Q: How can a nanobody grip a surface that mixes greasy helical side chains, charged groups and the polar backbone of a strand?

A: It needs shape fit, compatible charges and hydrogen-bond partners together. The target here is a MADS-box domain-containing protein from seed plants. Every structure and effect is a computed prediction, with no laboratory measurement behind it.

Q: The target sequence is: MGRGRVELKRIENKINRQVTFSKRRNGLLKKAYELSVLCDAEVALIIFSSRGKLYEFGSAGTTKTLERYQHCCYNAQDSNGALSETQSWYQEMSKLKAKFEALQRTQRSTSRL

The starting nanobody, numbered sequentially rather than by an antibody scheme, is: QVQLQESGGGLVQAGSSLRLACAATGSISSIFTTGWYRQAPGKQRGMVAIIFFDGTTIYADSVKGRFTISRDNAKNTVYLQMNSLKPEDTATYYCHALGMGRYPGGGRVELYWGQGTQVTVSS

Computed backbone of the complex, before any changes:
Amino acid sequence: MGRGRVELKRIENKINRQVTFSKRRNGLLKKAYELSVLCDAEVALIIFSSRGKLYEFGSAGTTKTLERYQHCCYNAQDSNGALSETQSWYQEMSKLKAKFEALQRTQRSTSRL
Amino acid sequence: QVQLQESGGGLVQAGSSLRLACAATGSISSIFTTGWYRQAPGKQRGMVAIIFFDGTTIYADSVKGRFTISRDNAKNTVYLQMNSLKPEDTATYYCHALGMGRYPGGGRVELYWGQGTQVTVSS
Repeated sequence: MGRGRVELKRIENKINRQVTFSKRRNGLLKKAYELSVLCDAEVALIIFSSRGKLYEFGSAGTTKTLERYQHCCYNAQDSNGALSETQSWYQEMSKLKAKFEALQRTQRSTSRL
Repeated sequence: QVQLQESGGGLVQAGSSLRLACAATGSISSIFTTGWYRQAPGKQRGMVAIIFFDGTTIYADSVKGRFTISRDNAKNTVYLQMNSLKPEDTATYYCHALGMGRYPGGGRVELYWGQGTQVTVSS
């Protein structure tokens, strides 16, 4: 125990905020990877920065894990039998998936060889 | 693009030591995790040891106390020191790395594998 008490406040300096974001993002990636390796967990981590940059990691591929999430949510809603509610939920999840995949293609189309 | 090249494998007797090396080339500044996995015939590939950018390490239970992972940043090389080798350590050992692939839209973690190096431990 070498630290004093820590309060979480938004960092106002933009450069310090960017440095902190990168360090914390790498820490989250480390924990996500540890969880997938040590516990055989399927993990997807999706981060949009305040500047709109997308950072992602998927232990089994982010798209696959999002599809699994969508199916879990759809089955939970199905208990009511309401077709309009089920269609609305599915449509919203499909929009999010399409947006995520479009951002992935933009990242891939600009990648180096 | 990152290329990983393993070396240091071979045939040794039980109780012996080996040191594996994984040299990284290419866009190596993006790498934040390097590790060793192994695969014996008919088995799934399993984690052996991982070293993170901050120097912390994790090990499989089966190798704790016998294996040590370390990093030489000047040579861009990660080592696996394997002591007190047992026949059950016989496997192909693969170097594995995670790197942040940077793009104008952000970044994606990219996964890299070496071609593998054989370690055979005879009784």

What does the binder mutation M100W do? This CDR3 methionine lies against target R25 and Y55.

A: The modelled interaction gets stronger, and this becomes the parent sequence. Tryptophan keeps those contacts, reaches target L29 and hydrogen-bonds to N26, probably because its broad ring offers both more surface and an NH donor.

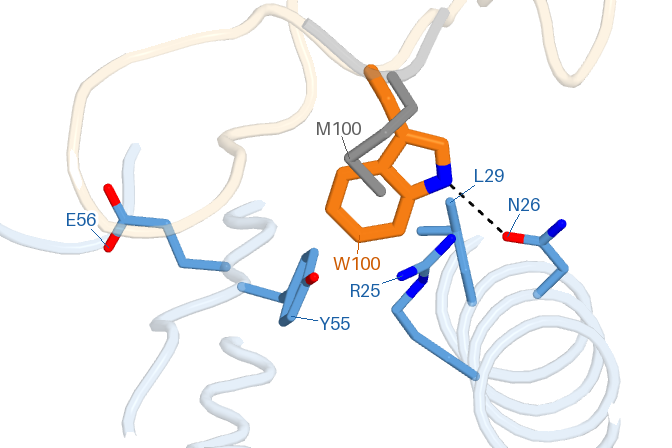
M100W near target R25, N26, L29 and Y55, with the old side chain gray, the new orange and the target blue. The close-ups each come from a single predicted structure, whose polar contacts are dashed; the text follows the consensus of the predictions, so the two can differ.

Q: And T56D+L111H? In CDR2, T56 hydrogen-bonds to target K30, while L111 in CDR3 has no lasting contact.

A: This candidate ranks better and is carried forward. D56 forms a salt bridge with K30, whereas H111 only grazes target F57, G58 and S59. Charge pairing is the likelier cause, though neither mutation is tested alone.

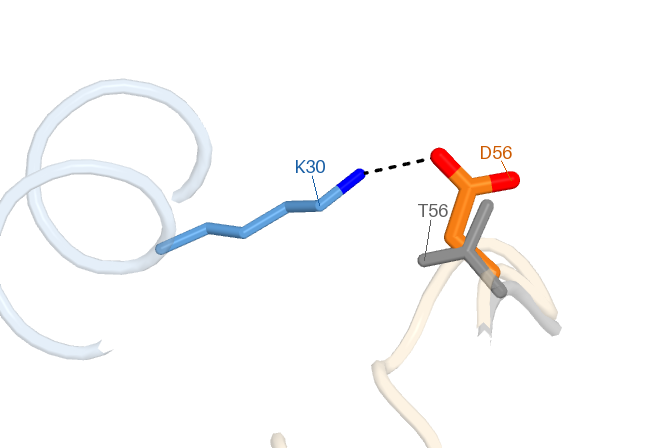
T56D beside target K30.

Q: What about Y103F, where the CDR3 tyrosine rests on target L54?

A: Predicted binding is about the same, so the parent sequence stays. Phenylalanine also meets L54, suggesting that the hydroxyl adds little.

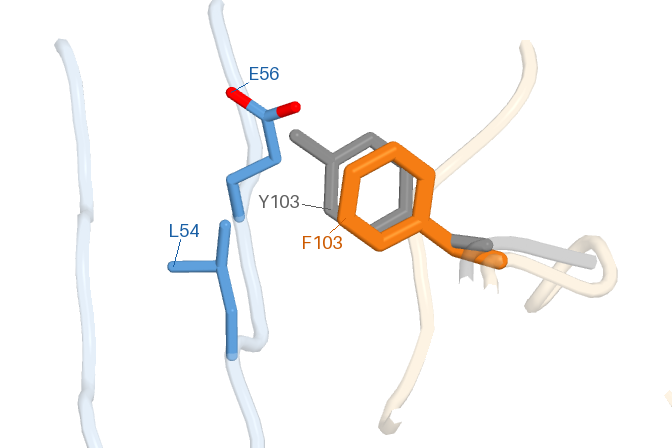
Y103F with target L54 and E56.

Q: I50K+F52T+F53Y alters CDR2. I50 touches target Y33 and V37, F52 covers K30, Y33 and E34, and F53 meets N26.

A: It is a far poorer predicted binder, with no reliable placement on the target. Putting a charge against a nonpolar patch and removing a broad ring are both plausible causes.

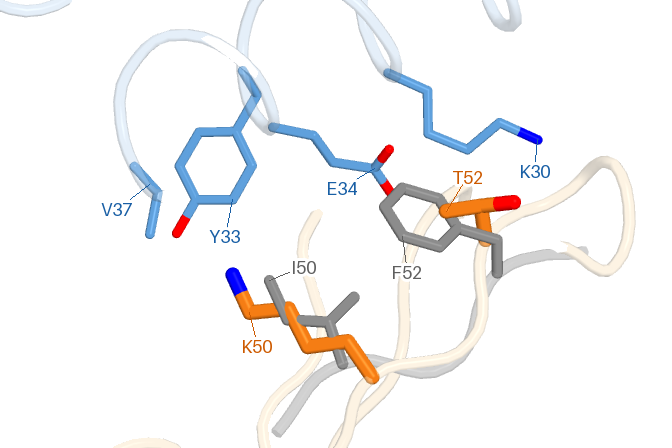
F52T and I50K with target K30, Y33, E34 and V37.

Q: How does F52D+D56T+L98I fare? It replaces that same ring, the aspartate paired with target K30, and a CDR3 leucine touching target Y33 and F57.

A: It ranks far worse, and its binding geometry is uncertain. Threonine at 56 worked in the starting design, so suspicion falls more on L98I or on F52D, which would put an acid near target E34.

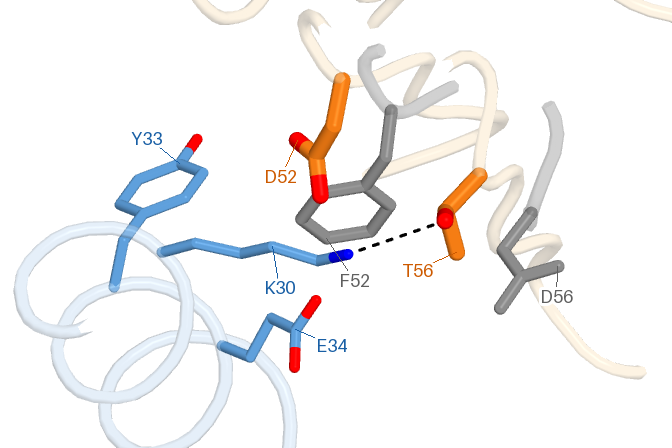
F52D and D56T with target K30, Y33 and E34.

Q: Take F52L+W100L+G107T+V109T. Besides the two rings on the target helix, it changes G107, backbone-bonded to target L54 and E56, and V109, which bonds to E56 and touches L29 and F57.

A: The modelled interaction gets weaker. The backbone bonds survive and T107 reaches target Y55, but L52 loses E34, T109 loses L29, and L100 has no lasting partner. Binder H96 also loses its hydrogen bond to target Y33. Reduced helix coverage may explain the decline.

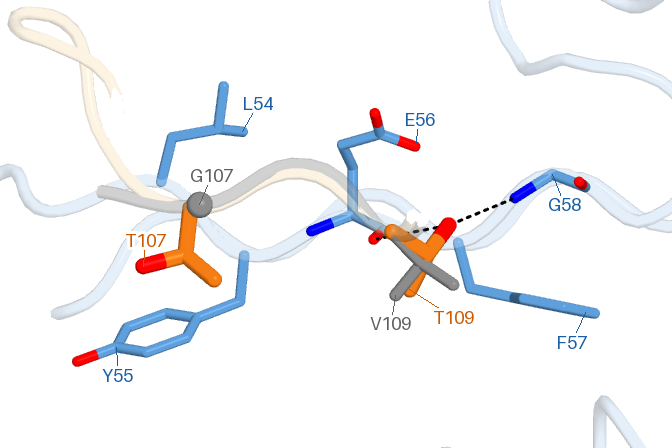
V109T and G107T along target L54 to G58, with the old binder overlaid on the new pose.

Q: What of T33D+F53Y? T33 in CDR1 sits against target Y33, and F53 against target N26.

A: The pair is predicted to impair binding. Both contacts persist, although binder Y103 leaves target L54. Burying an aspartate against an aromatic ring may be costly, but the contacts do not settle it.

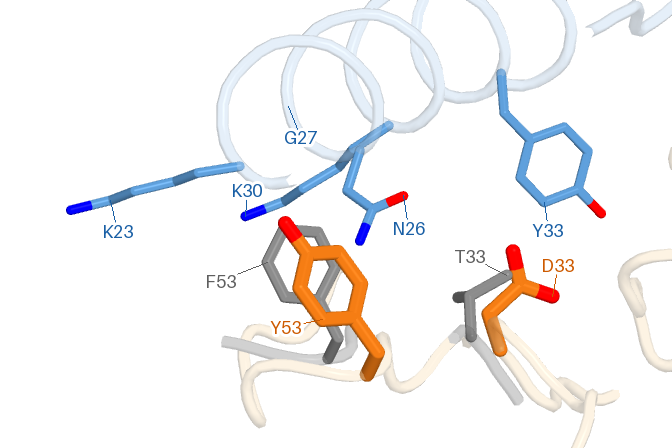
F53Y and T33D near target N26, K30 and Y33.

Q: Consider F52R+D56E+H96M+Y103I. F52 spans target K30, Y33 and E34, D56 pairs with K30, H96 hydrogen-bonds to Y33, and Y103 touches L54.

A: This ranks far worse and yields no trustworthy complex. Arginine could repel target K30, and methionine cannot replace histidine's hydrogen bond, but the effects cannot be separated.

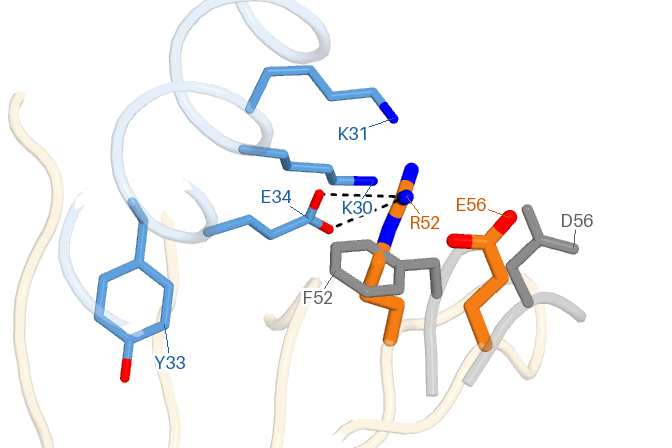
F52R and D56E with target K30, K31, Y33 and E34.

Q: And I58K+H96G+L98W+W100Y? I58 meets target L38, H96 and L98 contact Y33, with L98 also on F57, and W100 covers R25, L29 and Y55.

A: Predicted binding is greatly impaired, with no dependable pose. Glycine could leave a gap beside target Y33, tryptophan could crowd it, and lysine is a poor partner for leucine.

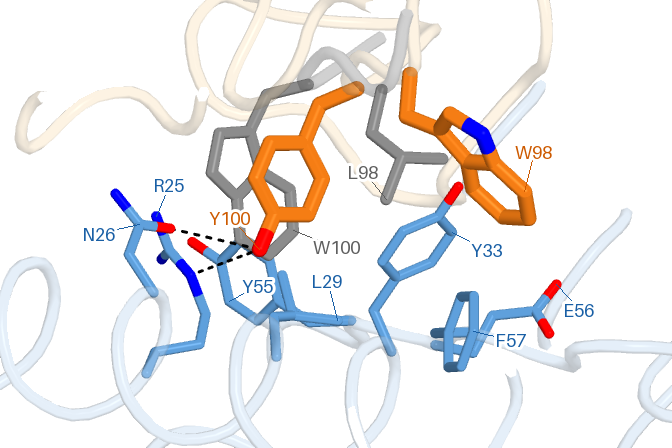
W100Y and L98W near target R25, L29, Y33, Y55 and F57.

Q: What does T33A+G107Y do? T33 touches target Y33, and G107 holds target L54 and E56 through backbone alone.

A: It is a better predicted binder and becomes the parent sequence. Y107 keeps the backbone bonds and lies against target Y55, while A33 only brushes Y33. Added aromatic packing is a reasonable explanation, though A33 may contribute.

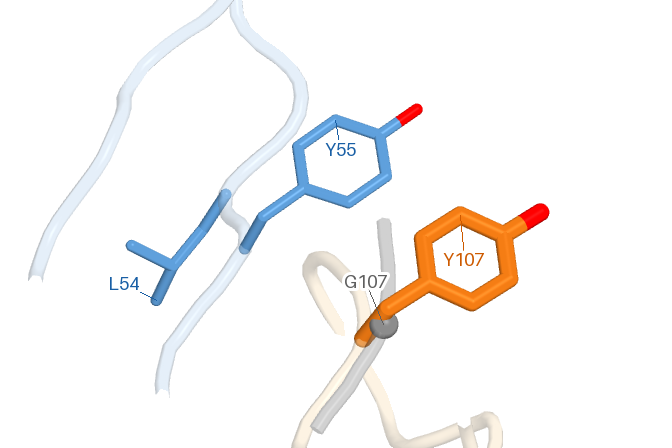
G107Y with target L54 and Y55.

Q: How about D54G+D56I? Both CDR2 aspartates form salt bridges with target K30.

A: The modelled interaction gets much weaker, and the binder has no convincing position. Nothing at either position now balances the lysine's charge, a likely cause, although glycine might also loosen the loop.

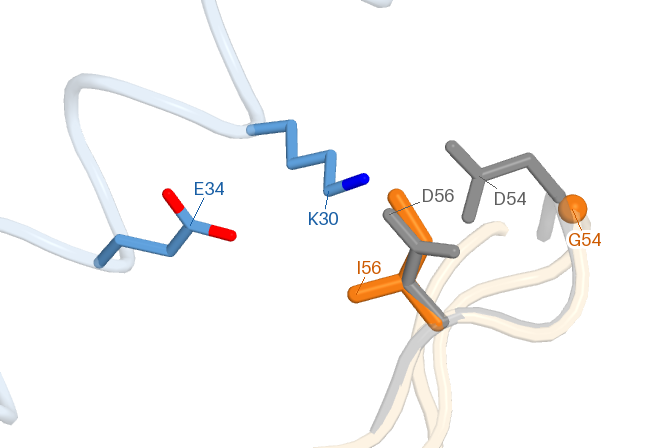
D56I and D54G near target K30 and E34, with the variant overlaid on the earlier pose.

Q: In F32L+R108T+V109A, CDR1's F32 touches target N26, L29 and K30. R108 forms a salt bridge with E56, and V109 bonds to its backbone while touching L29 and F57.

A: These mutations are predicted to improve binding and are kept. L32 retains N26 and L29, T108 hydrogen-bonds to E56, and A109 preserves the valine's contacts. Binder A33 and H96 now press against target Y33, while I50 loses V37. Smaller side chains may let the surfaces settle together, and that salt bridge appears dispensable.

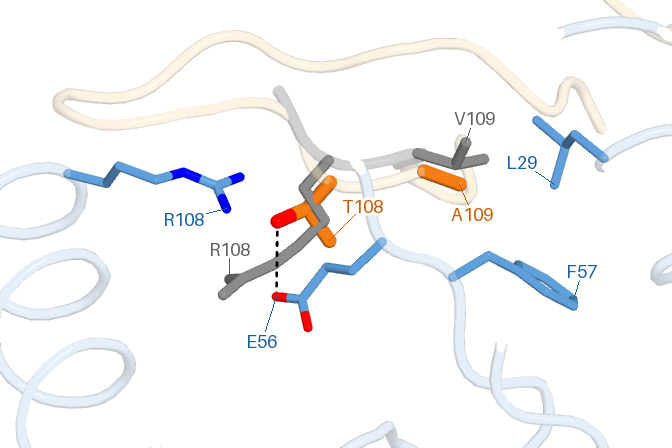
V109A and R108T near target L29, E56 and F57, with the old binder overlaid on the new pose.

Q: And S30T, at a CDR1 serine with no regular target partner?

A: The ranking is essentially unchanged, and the parent sequence stays. Threonine finds no partner either, so its extra methyl presumably has little to offer.

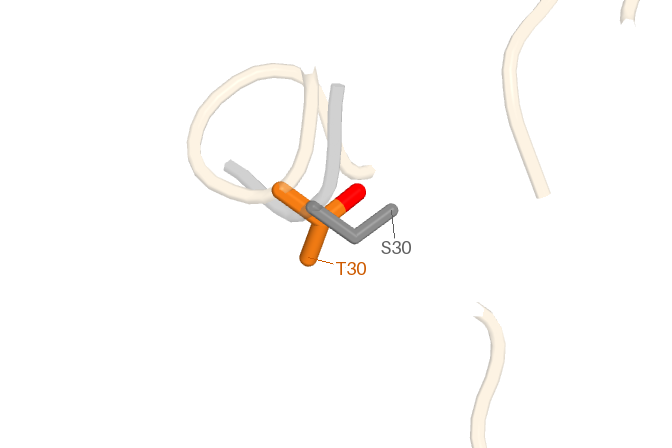
S30T, with no target residue close enough to draw.

Q: What about F53H+G105E? F53 now contacts target N26 and K30, while G105 in CDR3 skims K53 and L54.

A: It ranks about level and is not kept. H53 makes no lasting contact, and E105 only grazes target L54 and L103. The phenylalanine at 53 therefore seems to contribute little.

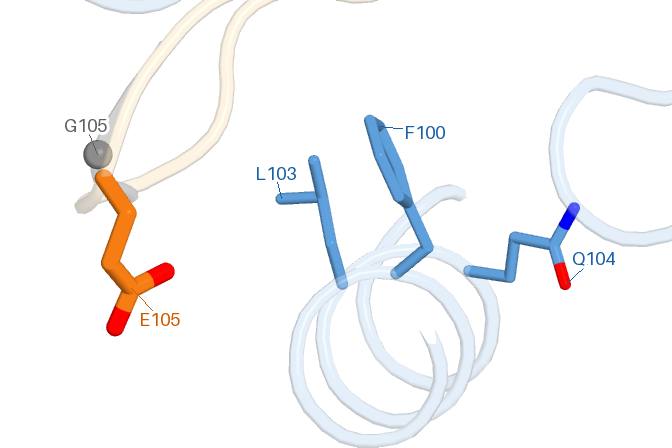
G105E near target F100, L103 and Q104.

Q: How does L32Q+F53H+G101T+G106Q compare? L32 touches target N26 and L29, and F53 touches N26 and K30. In CDR3, G101 has no stable contact and G106 brushes target L54.

A: The modelled interaction gets stronger, making this the parent sequence. Q32 keeps leucine's contacts and adds a hydrogen bond to N26, and Q106 lies against target L54 and F100. H53 and T101 have no stable partners, so the glutamines are the likelier contributors.

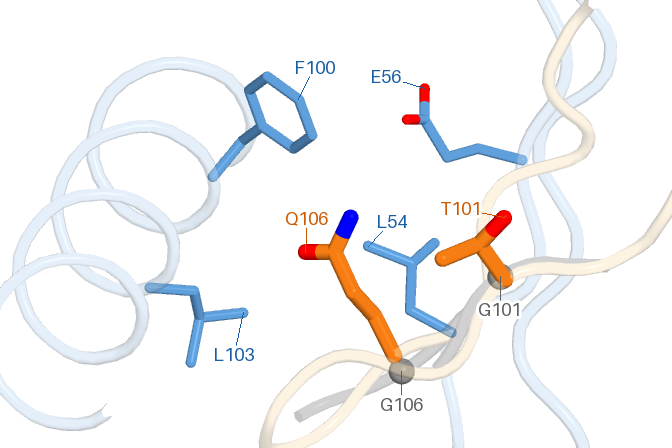
G106Q and G101T with target L54, E56, F100 and L103.

Q: And D56P+Y103R? D56 pairs with target K30, while Y103 no longer has a regular contact.

A: This is a poorer predicted binder and is set aside. P56 hardly reaches K30, and R103 finds no partner. Binder I58 gains target E34, which apparently cannot offset the lost salt bridge or any strain from proline.

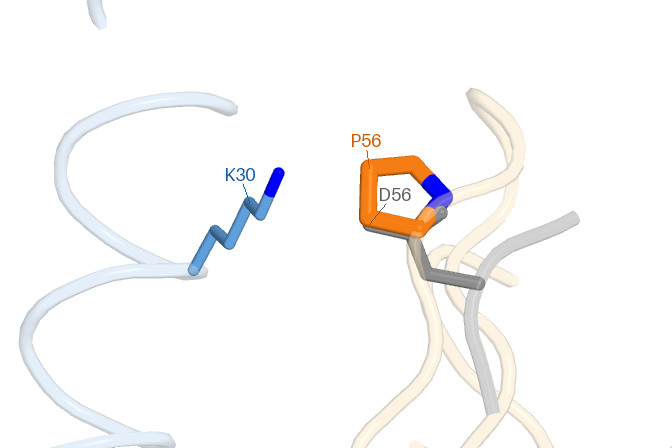
D56P beside target K30.

Q: Which design is best overall?

A: The one combining M100W, T56D+L111H, T33A+G107Y, F32L+R108T+V109A and L32Q+F53H+G101T+G106Q. It ranks far better than the start and has a confidently predicted interface.

Its sequence is: QVQLQESGGGLVQAGSSLRLACAATGSISSIQATGWYRQAPGKQRGMVAIIFHDGDTIYADSVKGRFTISRDNAKNTVYLQMNSLKPEDTATYYCHALGWTRYPGQYTAEHYWGQGTQVTVSS

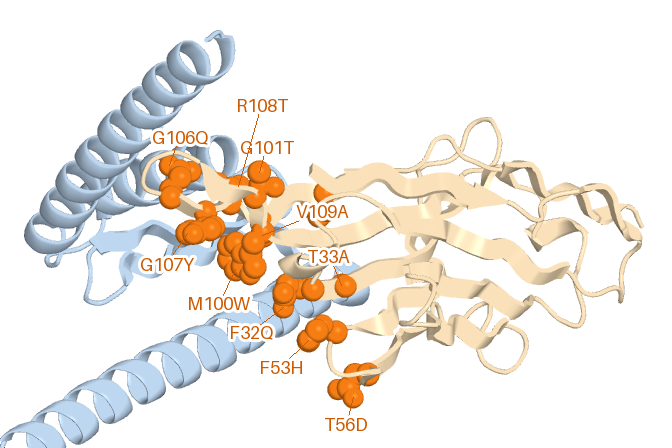
The final complex, with the target pale blue, the binder pale orange and side chains that differ from the start as orange spheres.

Q: What does this target want from a binder?

A: The predictions favor surrounding target Y33 with nonpolar side chains, binder A33, I50, F52 and L98, plus hydrogen bonds from H96 and framework Y37. Target K30 suits the acids at binder 54 and 56. Tryptophan at binder 100 covers target R25, L29 and Y55, and both it and Q32 hydrogen-bond to target N26.

Along the target strand, they favor backbone pairing through binder 107 and 109, with an aromatic at 107 against Y55, small residues at 108 and 109, and glutamine at 106 reaching target L54 and F100. Binder 30 and 53 appear more forgiving.

They disfavor removing the acids facing target K30, adding charge at the nonpolar contacts of binder 33, 50 and 58, or replacing F52. Every candidate lacking that ring ranks worse, although each also carries other mutations.